# Minibinder substitutions against a Streptomyces TNT domain protein

The target is a TNT domain-containing protein from Streptomyces, and the sequence used here may be just one domain of it.

Target sequence: MLRGYRPEGPTSRYWFLGCYWQTNPQKDPAQQIGGWWYPDNNGFVLRDGRPVERPLTLRKGQLIDLFGRGDSGQFLAPKGTPYAKRAIPPSNLDEYNTADPPYNYHLYEVTAAFVVEAGPARAWFNQPGLGTQYFTSTAVGDLKAQGKLKEITGT

The binding site is made mostly of loops, with a few residues from helices and strands. The binder, an 87-residue minibinder, meets it with its second and third helices.

Starting binder sequence: GLEEKLREVERLEREINRAYRRIERQGRLTREIRYRRPEVKGDALSAKSHIREMLEEGNPSEEDLELLEDIIGNLRELKRFMREAAR

Predicted structure:
């Protein structure tokens, strides 16, 4: 029995990569690989060329989540924000390790107050966006080490 | 209303894409122009999805309508940019 290669529609995949994939997103001579072309301004919706966002203090007890690698993450959302409203690449759902949680989903509780930039995500990666996103310059792993977040495990 | 705004979004997307394809056929795409393609596609998708949600729910907030106007405004700016680039 042949477990075959299943060629995807090359035109639609080519189109998606033509829009959102760039070669040499980093100038690392030892690693000449492509990467996703992410939106400017941390992916916030624009008004007159400026990001629509404001400082927001997240408070102890608030629940926020992300889909992706977890500790290196800098973009979160209110718990339960639909995936399509986050405007992140479809690869964020692909578990790259057997230890990854289902769908790369991570849920956190705020354990001490900290400030994020909050606003609507602009559409990108062929997703409509417009969900509230929280951007933090301090990655999740560091926020956990600072006692500001804890990951809620239970599956 | 919202149906008229949906038609405006669809028209803007078509006009921008037509200008982009002209630049592409002429071999004049720059990195900056190529970056605008995701913005056009995304903003059009956002606006259409948002309009459809508001029509389905029938109860848009002032913030919902303001967000829609922000996105449509961005599409109008992208149209101006792309048409100028295509000249």
């Amino acid at each position: 029995m042949l477990r075959g290669y299943r060629p995807e529609g090359p035109t639609s995949r080519y189109w998606f990569l033509g829009c959102y994939w760039q070669t040499n997103p980093q100038k690392d001579p030892a690693q000449q690989i492509g990467g996703w072309w992410y939106p400017d301004n941390n992916g916030f919706v624009l008004r007159d060329g400026r990001p629509v966002e404001r400082p927001l203090t997240l408070r102890k007890g608030q629940l926020i989540d992300l889909f992706g690698r977890g500790d290196s993450g800098q973009f979160l959302a209110p718990k339960g924000t639909p995936y399509a409203k986050r405007a992140i690449p479809p690869s964020n759902l692909d578990e790259y390790n057997t230890a990854d949680p289902p769908y790369n989903y991570h849920l956190y509780e705020v354990t001490a107050a900290f400030v994020v930039e909050a606003g609507p995500a602009r559409a990108w990666f062929n997703q409509p966006g417009l969900g509230t996103q929280y951007f933090t310059s301090t990655a999740v792993g560091d926020l956990k080490a600072q006692g500001k977040l804890k990951e809620i495990t239970g599956t | 209303g919202l149906e008229e705004k949906l038609r405006e979004v669809e028209r803007l997307e078509r006009e921008i894409n037509r200008a982009y394809r002209r630049i592409e056929r002429q071999g004049r795409l720059t990195r900056e122009i190529r970056y605008r393609r995701p913005e056009v596609k995304g903003d059009a998708l956002s606006a259409k999805s948002h309009i459809r949600e508001m029509l389905e729910e029938g109860n848009p907030s002032e913030e919902d309508l303001e967000l829609l106007e922000d996105i449509i405004g961005n599409l109008r700016e992208l149209k101006r940019f792309m048409r100028e680039a295509a000249r």

On the target, the site includes an aromatic patch around Y20, W37 and W124, a nonpolar stretch formed by V45, L46, P120, P128 and L130, and the positively charged R47, K85 and R122. Each round makes one substitution in the binder and compares the result with the baseline, the best design up to that point. All structures and binding effects described here are computed, and none has been measured.

## Round 1: K41T

Predicted affinity holds steady with K41T, and the baseline is unchanged. The lysine, on binder helix 2, only grazes target W15, Y20 and N126, whereas the shorter threonine packs against W15. That extra contact brings no clear benefit, which suggests a peripheral position.

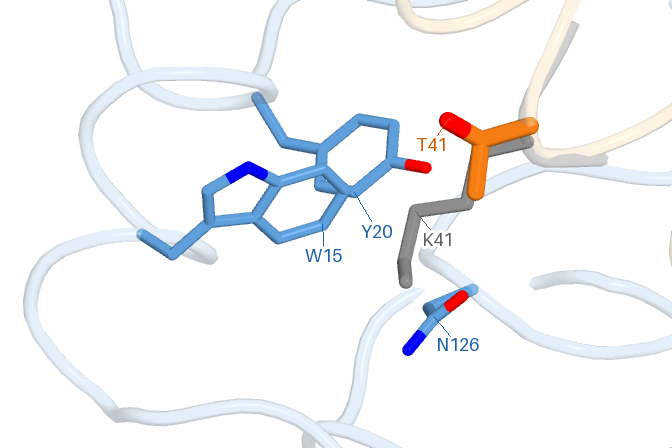
K41T with target W15, Y20 and N126; in the close-ups, the old side chain is gray, the new one orange and the target's residues blue. In every panel, a dashed line is a polar contact in that particular model; the discussion ignores those that don't recur across predictions.

## Round 2: R37M

R37M leaves predicted affinity about where it was and is not adopted. The arginine on helix 2 lies against target W15, while methionine finds no lasting contact with the target. Arginine can pair well with an aromatic ring, but this pairing seems to contribute little.

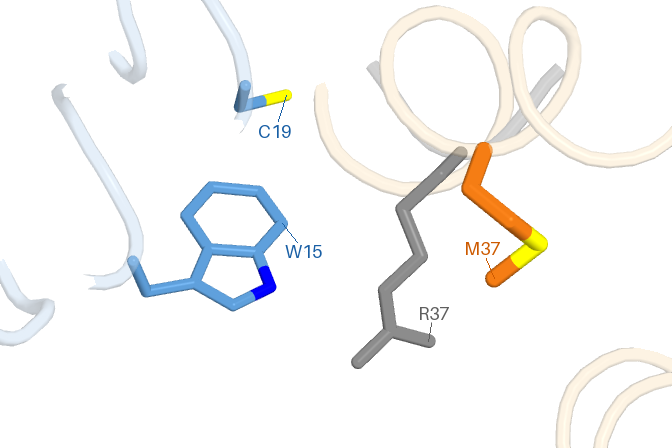
R37M beside target W15 and C19.

## Round 3: S46D

With S46D, predicted affinity falls sharply, so the serine stays. In the baseline, this helix 2 residue hydrogen-bonds to the backbone of target P128 and packs on L130. The aspartate design cannot be placed on the target with confidence, so its contacts are unknown. Plausibly the larger side chain does not fit where the small hydroxyl does.

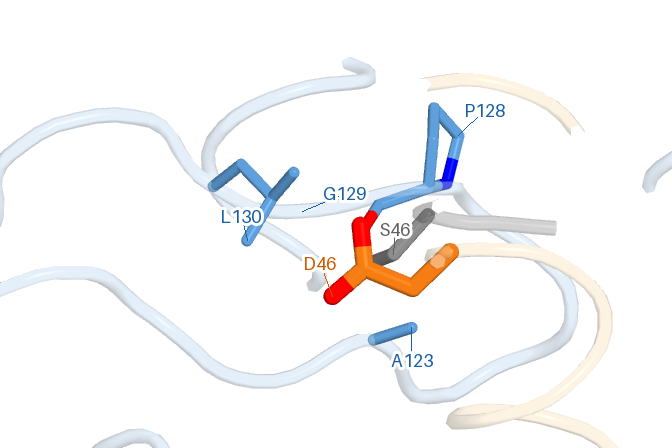
S46D with target A123, P128, G129 and L130.

## Round 4: S46N

S46N also makes predicted affinity fall steeply and is set aside. Again no reliable bound arrangement emerges to replace the one in which serine meets target P128 and L130. Asparagine is neutral and can donate hydrogen bonds, so charge alone is unlikely to explain the previous round. Both replacements are larger than serine, pointing to a tight space with strict geometry.

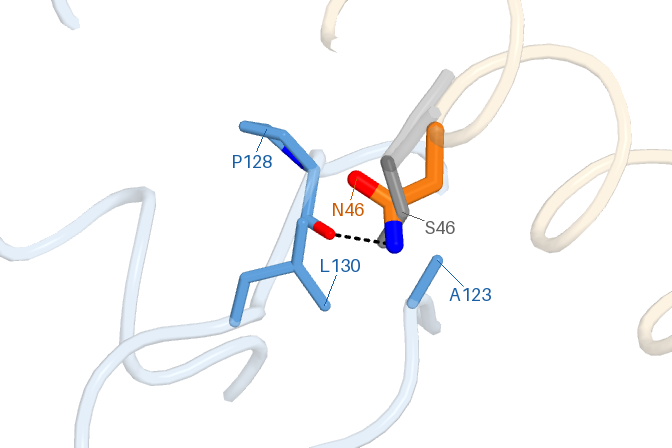
S46N with target A123, P128 and L130.

## Round 5: Y35F

Y35F makes no appreciable difference to predicted affinity, and the baseline keeps its tyrosine. On helix 2, Y35 packs against target W37 and W124. Phenylalanine, which lacks the hydroxyl, retains only the W37 contact. An aromatic ring against that tryptophan appears to be enough in this design.

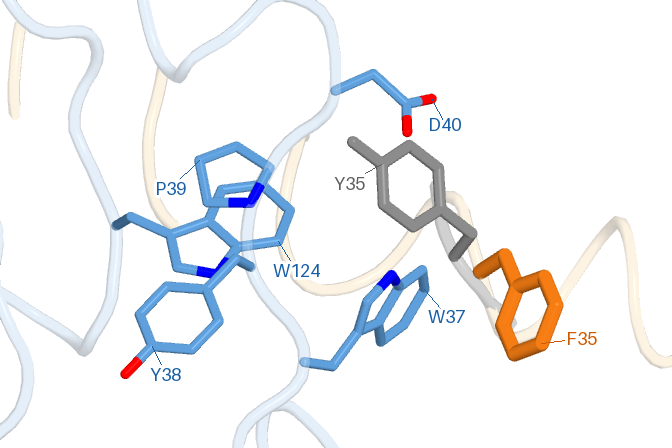
Y35F among target W37, Y38, P39, D40 and W124.

## Round 6: V40A

Predicted affinity rises with V40A, and this design becomes the baseline. Neither valine nor alanine at this helix 2 position makes a steady contact with the target, but binder Y35 now also packs on target P39.

The effect is presumably indirect. Alanine favors a helix more than the beta-branched valine does, and its smaller size may let the helix settle differently. The contacts do not establish the cause.

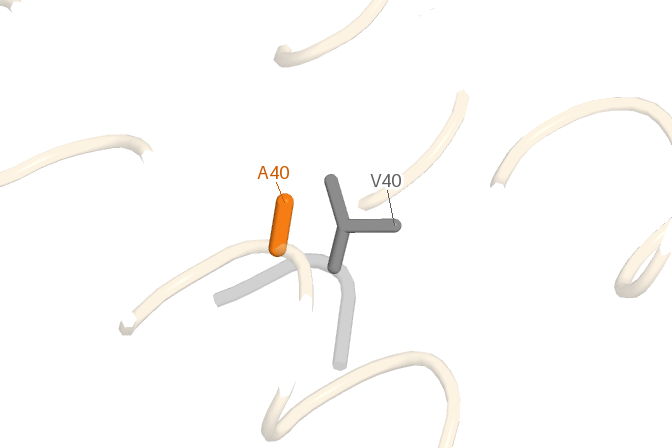
V40A, with no target residue near enough to be drawn.

## Round 7: L45H

L45H causes predicted affinity to fall, and the leucine is retained. From helix 2, leucine lies along target N126, Q127 and P128. Histidine keeps Q127 and P128 but loses N126, and binder E39 stops packing on target W124. A flat, polar ring probably follows this loop less well than an aliphatic side chain, and may shift nearby parts of the helix.

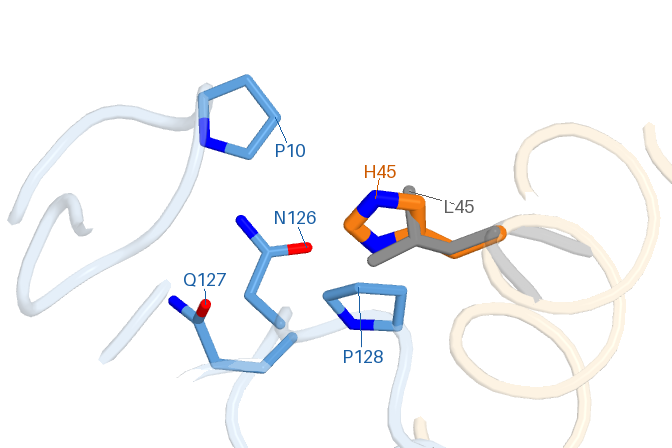
L45H with target P10, N126, Q127 and P128.

## Round 8: N74Y

After N74Y, predicted affinity falls a long way, leaving the baseline as it is. The asparagine, on helix 3, both packs on target L46 and hydrogen-bonds to its backbone. Tyrosine keeps the packing but not the bond, which is a likely source of the loss.

Other changes may add to the cost. Binder E77 comes close to target D48, bringing like charges together, and binder E39 loses its packing on target W124.

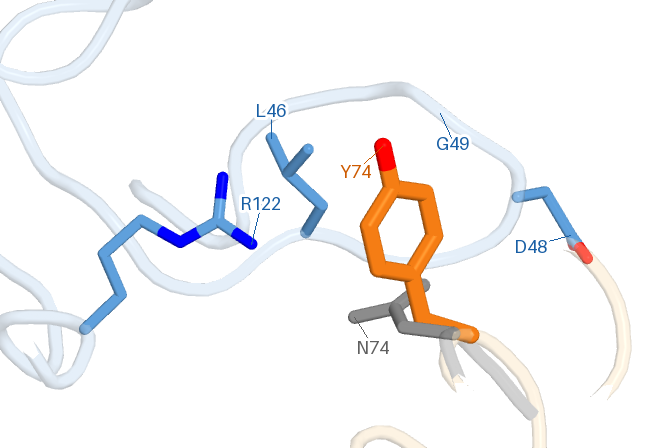
N74Y near target L46, D48, G49 and R122.

## Round 9: E53Y

Predicted affinity falls with E53Y, which is not carried forward. The glutamate on helix 2 forms a salt bridge with target K85, while tyrosine makes no consistent target contact. The position seems to be useful for its negative charge, and the aromatic ring finds no surface to make up for losing it.

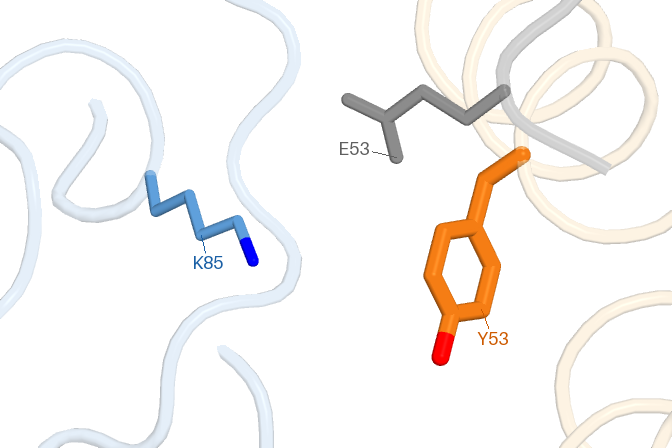
E53Y opposite target K85.

## Round 10: E39D

Shortening the side chain with E39D makes predicted affinity fall, so glutamate remains. E39, on helix 2, forms a salt bridge with target R122 and packs against both R122 and W124. Aspartate preserves the salt bridge but gives up the packing.

Further along the helix, binder R31 and R34 lose contact with target W37, and binder Y35 with target P39. Charge alone appears insufficient: the shorter side chain may reach R122 only at the expense of the helix's fit.

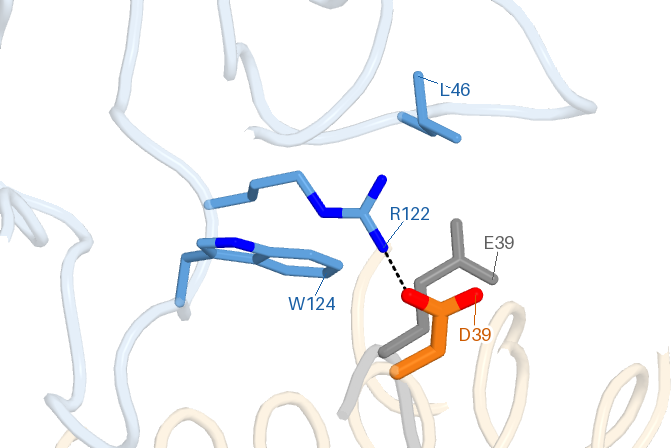
E39D with target L46, R122 and W124.

## Round 11: N74Q

N74Q brings a large fall in predicted affinity and is dropped. Glutamine has the same amide as asparagine, one carbon further out. It still packs on target L46 but no longer hydrogen-bonds to that residue's backbone. Tyrosine lost the same bond, so the simplest reading of both rounds is that asparagine's length places its amide just where the backbone can use it.

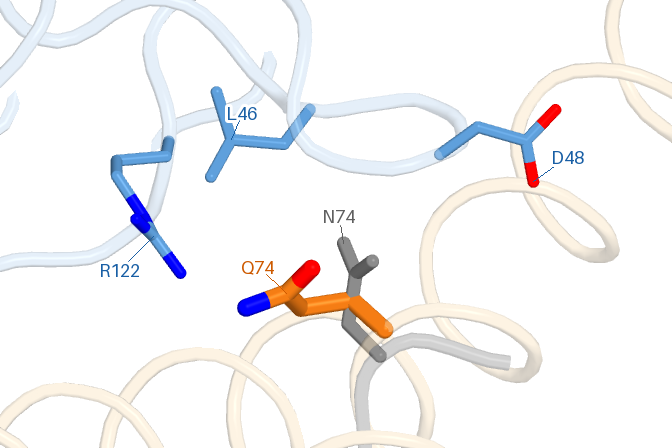
N74Q near target L46, D48 and R122.

## Round 12: L67M

With L67M, predicted affinity falls and the baseline stands. The helix 3 leucine packs against target V45, P120 and L130, whereas methionine reaches only P120. Both are hydrophobic, so shape is the likely difference. A branched side chain can cover this patch more broadly than a slender, flexible one.

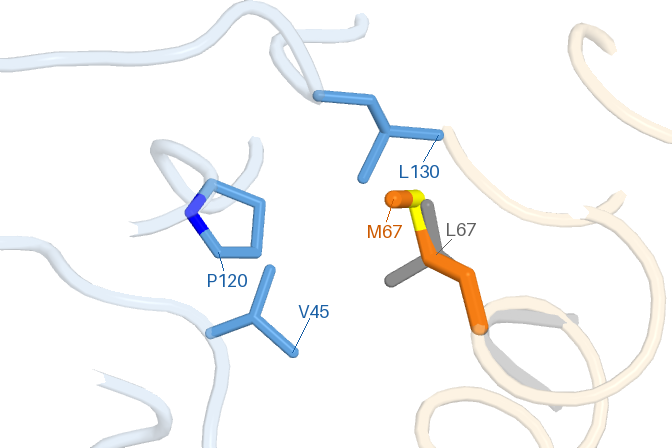
L67M against target V45, P120 and L130.

## Round 13: R31S

Predicted affinity falls on making R31S, and the arginine is kept. R31, on helix 2, packs on target W37, which serine scarcely reaches. Arginine's long chain and flat, positively charged end suit a tryptophan ring, and losing that cover probably accounts for the decline.

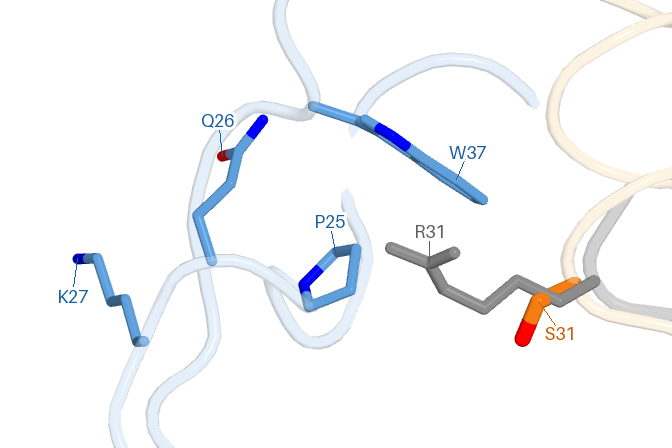
R31S with target P25, Q26, K27 and W37.

## Round 14: R37Q

R37Q leaves predicted affinity essentially level, so the baseline does not change. In the current baseline, R37 only brushes target W15 and C19, and glutamine has no steady target contact. Binder R34 gains a hydrogen bond to the backbone of target G18, without evident benefit. Together with the methionine result, this suggests that binder position 37 is tolerant.

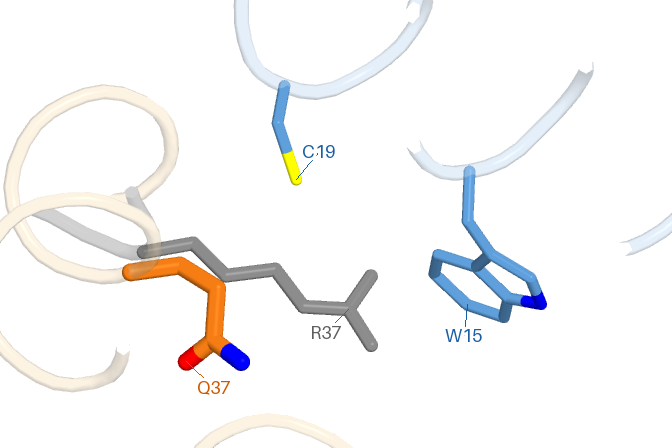
R37Q beside target W15 and C19.

## Round 15: R31G

R31G makes predicted affinity fall and is not taken up. Arginine's packing on target W37 dwindles to a faint touch with glycine. Glycine can also destabilize a helix, but serine gave a fall too, so the shared loss of reach to W37 is the more economical explanation.

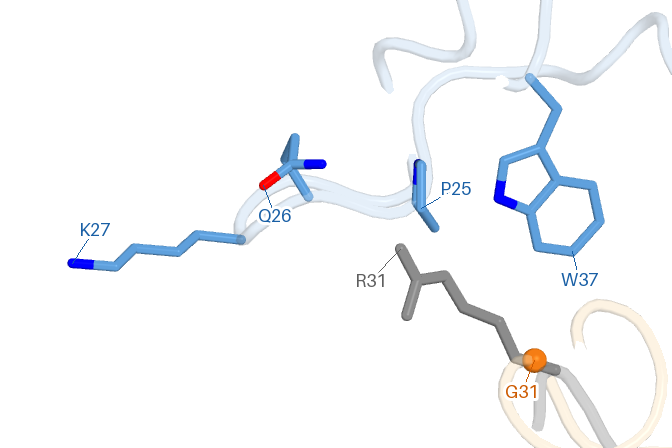
R31G with target P25, Q26, K27 and W37.

## Round 16: E39Q

Predicted affinity falls heavily with E39Q, and glutamate again stays. Glutamine is similar in length but uncharged. The salt bridge to target R122 disappears, and the packing on R122 and W124 gives way to glancing contact with them and with target L46. Binder D43 also loses its salt bridge to R122, and a new hydrogen bond from binder R31 to target Q22 does not compensate.

Aspartate, which kept the charge, cost less. Charge therefore seems to matter most here, with length needed to complete the fit.

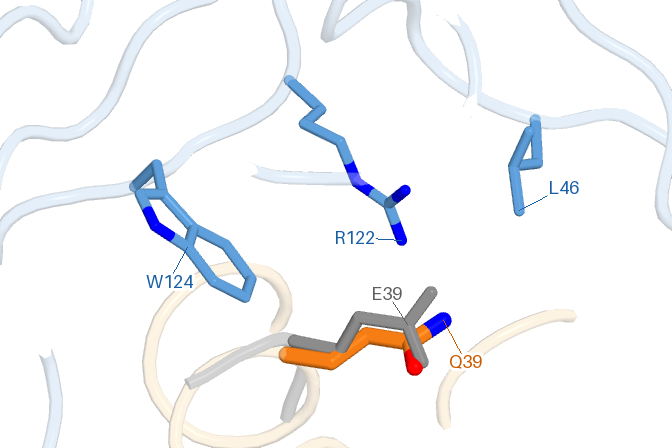
E39Q with target L46, R122 and W124.

## Round 17: P38L

With P38L, predicted affinity rises, and the substitution joins V40A in the baseline. The proline on helix 2 packs on target Y20 and W124. Leucine keeps those contacts and extends to target C19 and W37.

The larger hydrophobic side chain probably fills this aromatic patch more completely. Replacing proline also restores a backbone NH, which may steady the helix, and this round cannot separate the two effects.

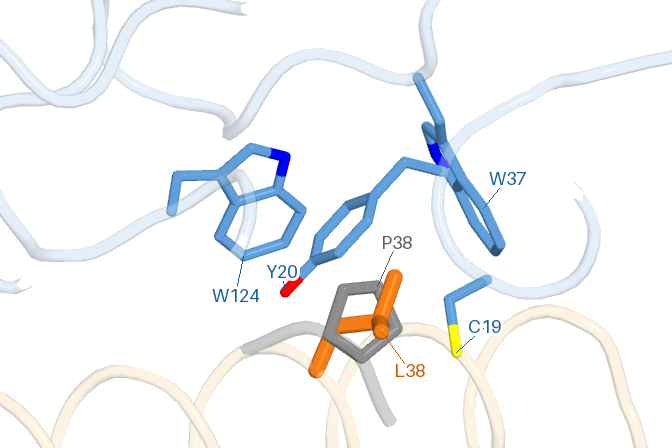
P38L among target C19, Y20, W37 and W124.

## Round 18: A85M

A85M has no clear effect on predicted affinity and is not adopted. The position is near the end of helix 3, where neither alanine nor methionine makes lasting contact with the target. The added hydrophobic bulk apparently has no target surface to work on.

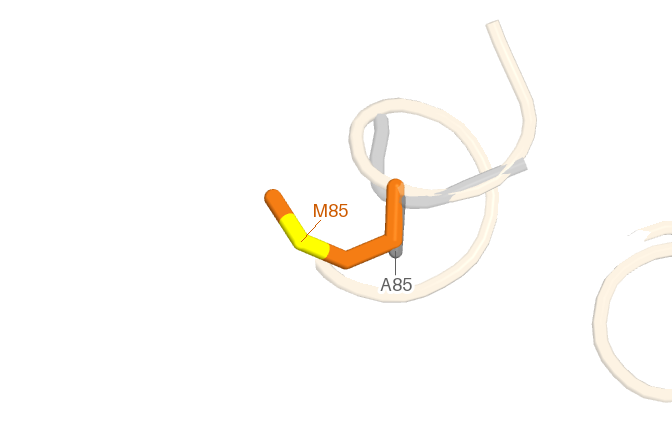
A85M, with no target residue within drawing range.

## The final design

The best design overall is the one from round 17, carrying V40A and P38L. Its predicted affinity is far above that of the starting binder, and its interface is modelled with confidence.

Final binder sequence: GLEEKLREVERLEREINRAYRRIERQGRLTREIRYRRLEAKGDALSAKSHIREMLEEGNPSEEDLELLEDIIGNLRELKRFMREAAR

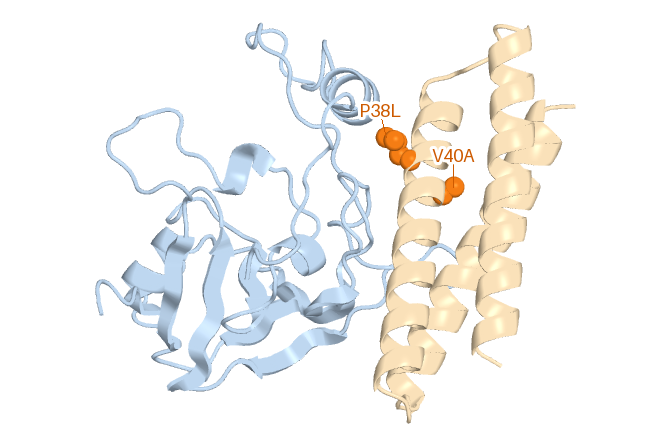
The whole final complex, with the target in pale blue, the binder in pale orange and the side chains that differ from the start as orange spheres.

## What the target wants from a binder

The predictions most strongly favor precise polar contacts at binder positions 39, 46 and 74. Glutamate at 39 has the charge for target R122 and the length to pack on W124. Serine at 46 and asparagine at 74 hydrogen-bond to the backbones of target P128 and L46. Larger residues at 46 or 74, or a neutral one at 39, carry the heaviest predicted penalties, even when the change looks conservative.

For packing, the predictions favor leucine at binder 38 in the aromatic patch, at 45 along target N126 to P128, and at 67 over target V45, P120 and L130. Target W37 is well served by arginine at binder 31 and an aromatic ring at 35. Glutamate at binder 53 supplies a partner for target K85. Binder D43 pairs with target R122, E66 and D70 pair with R47, and H50 and I71 pack on L130, although none of these binder residues is tested by substitution.

Away from direct contact, alanine is preferred to valine at binder 40, while the changes tried at 37, 41 and 85 make little predicted difference. The models argue against shortening the side chains at 31 and 39, replacing leucine with histidine at 45 or methionine at 67, and giving up a salt bridge or backbone hydrogen bond for added bulk.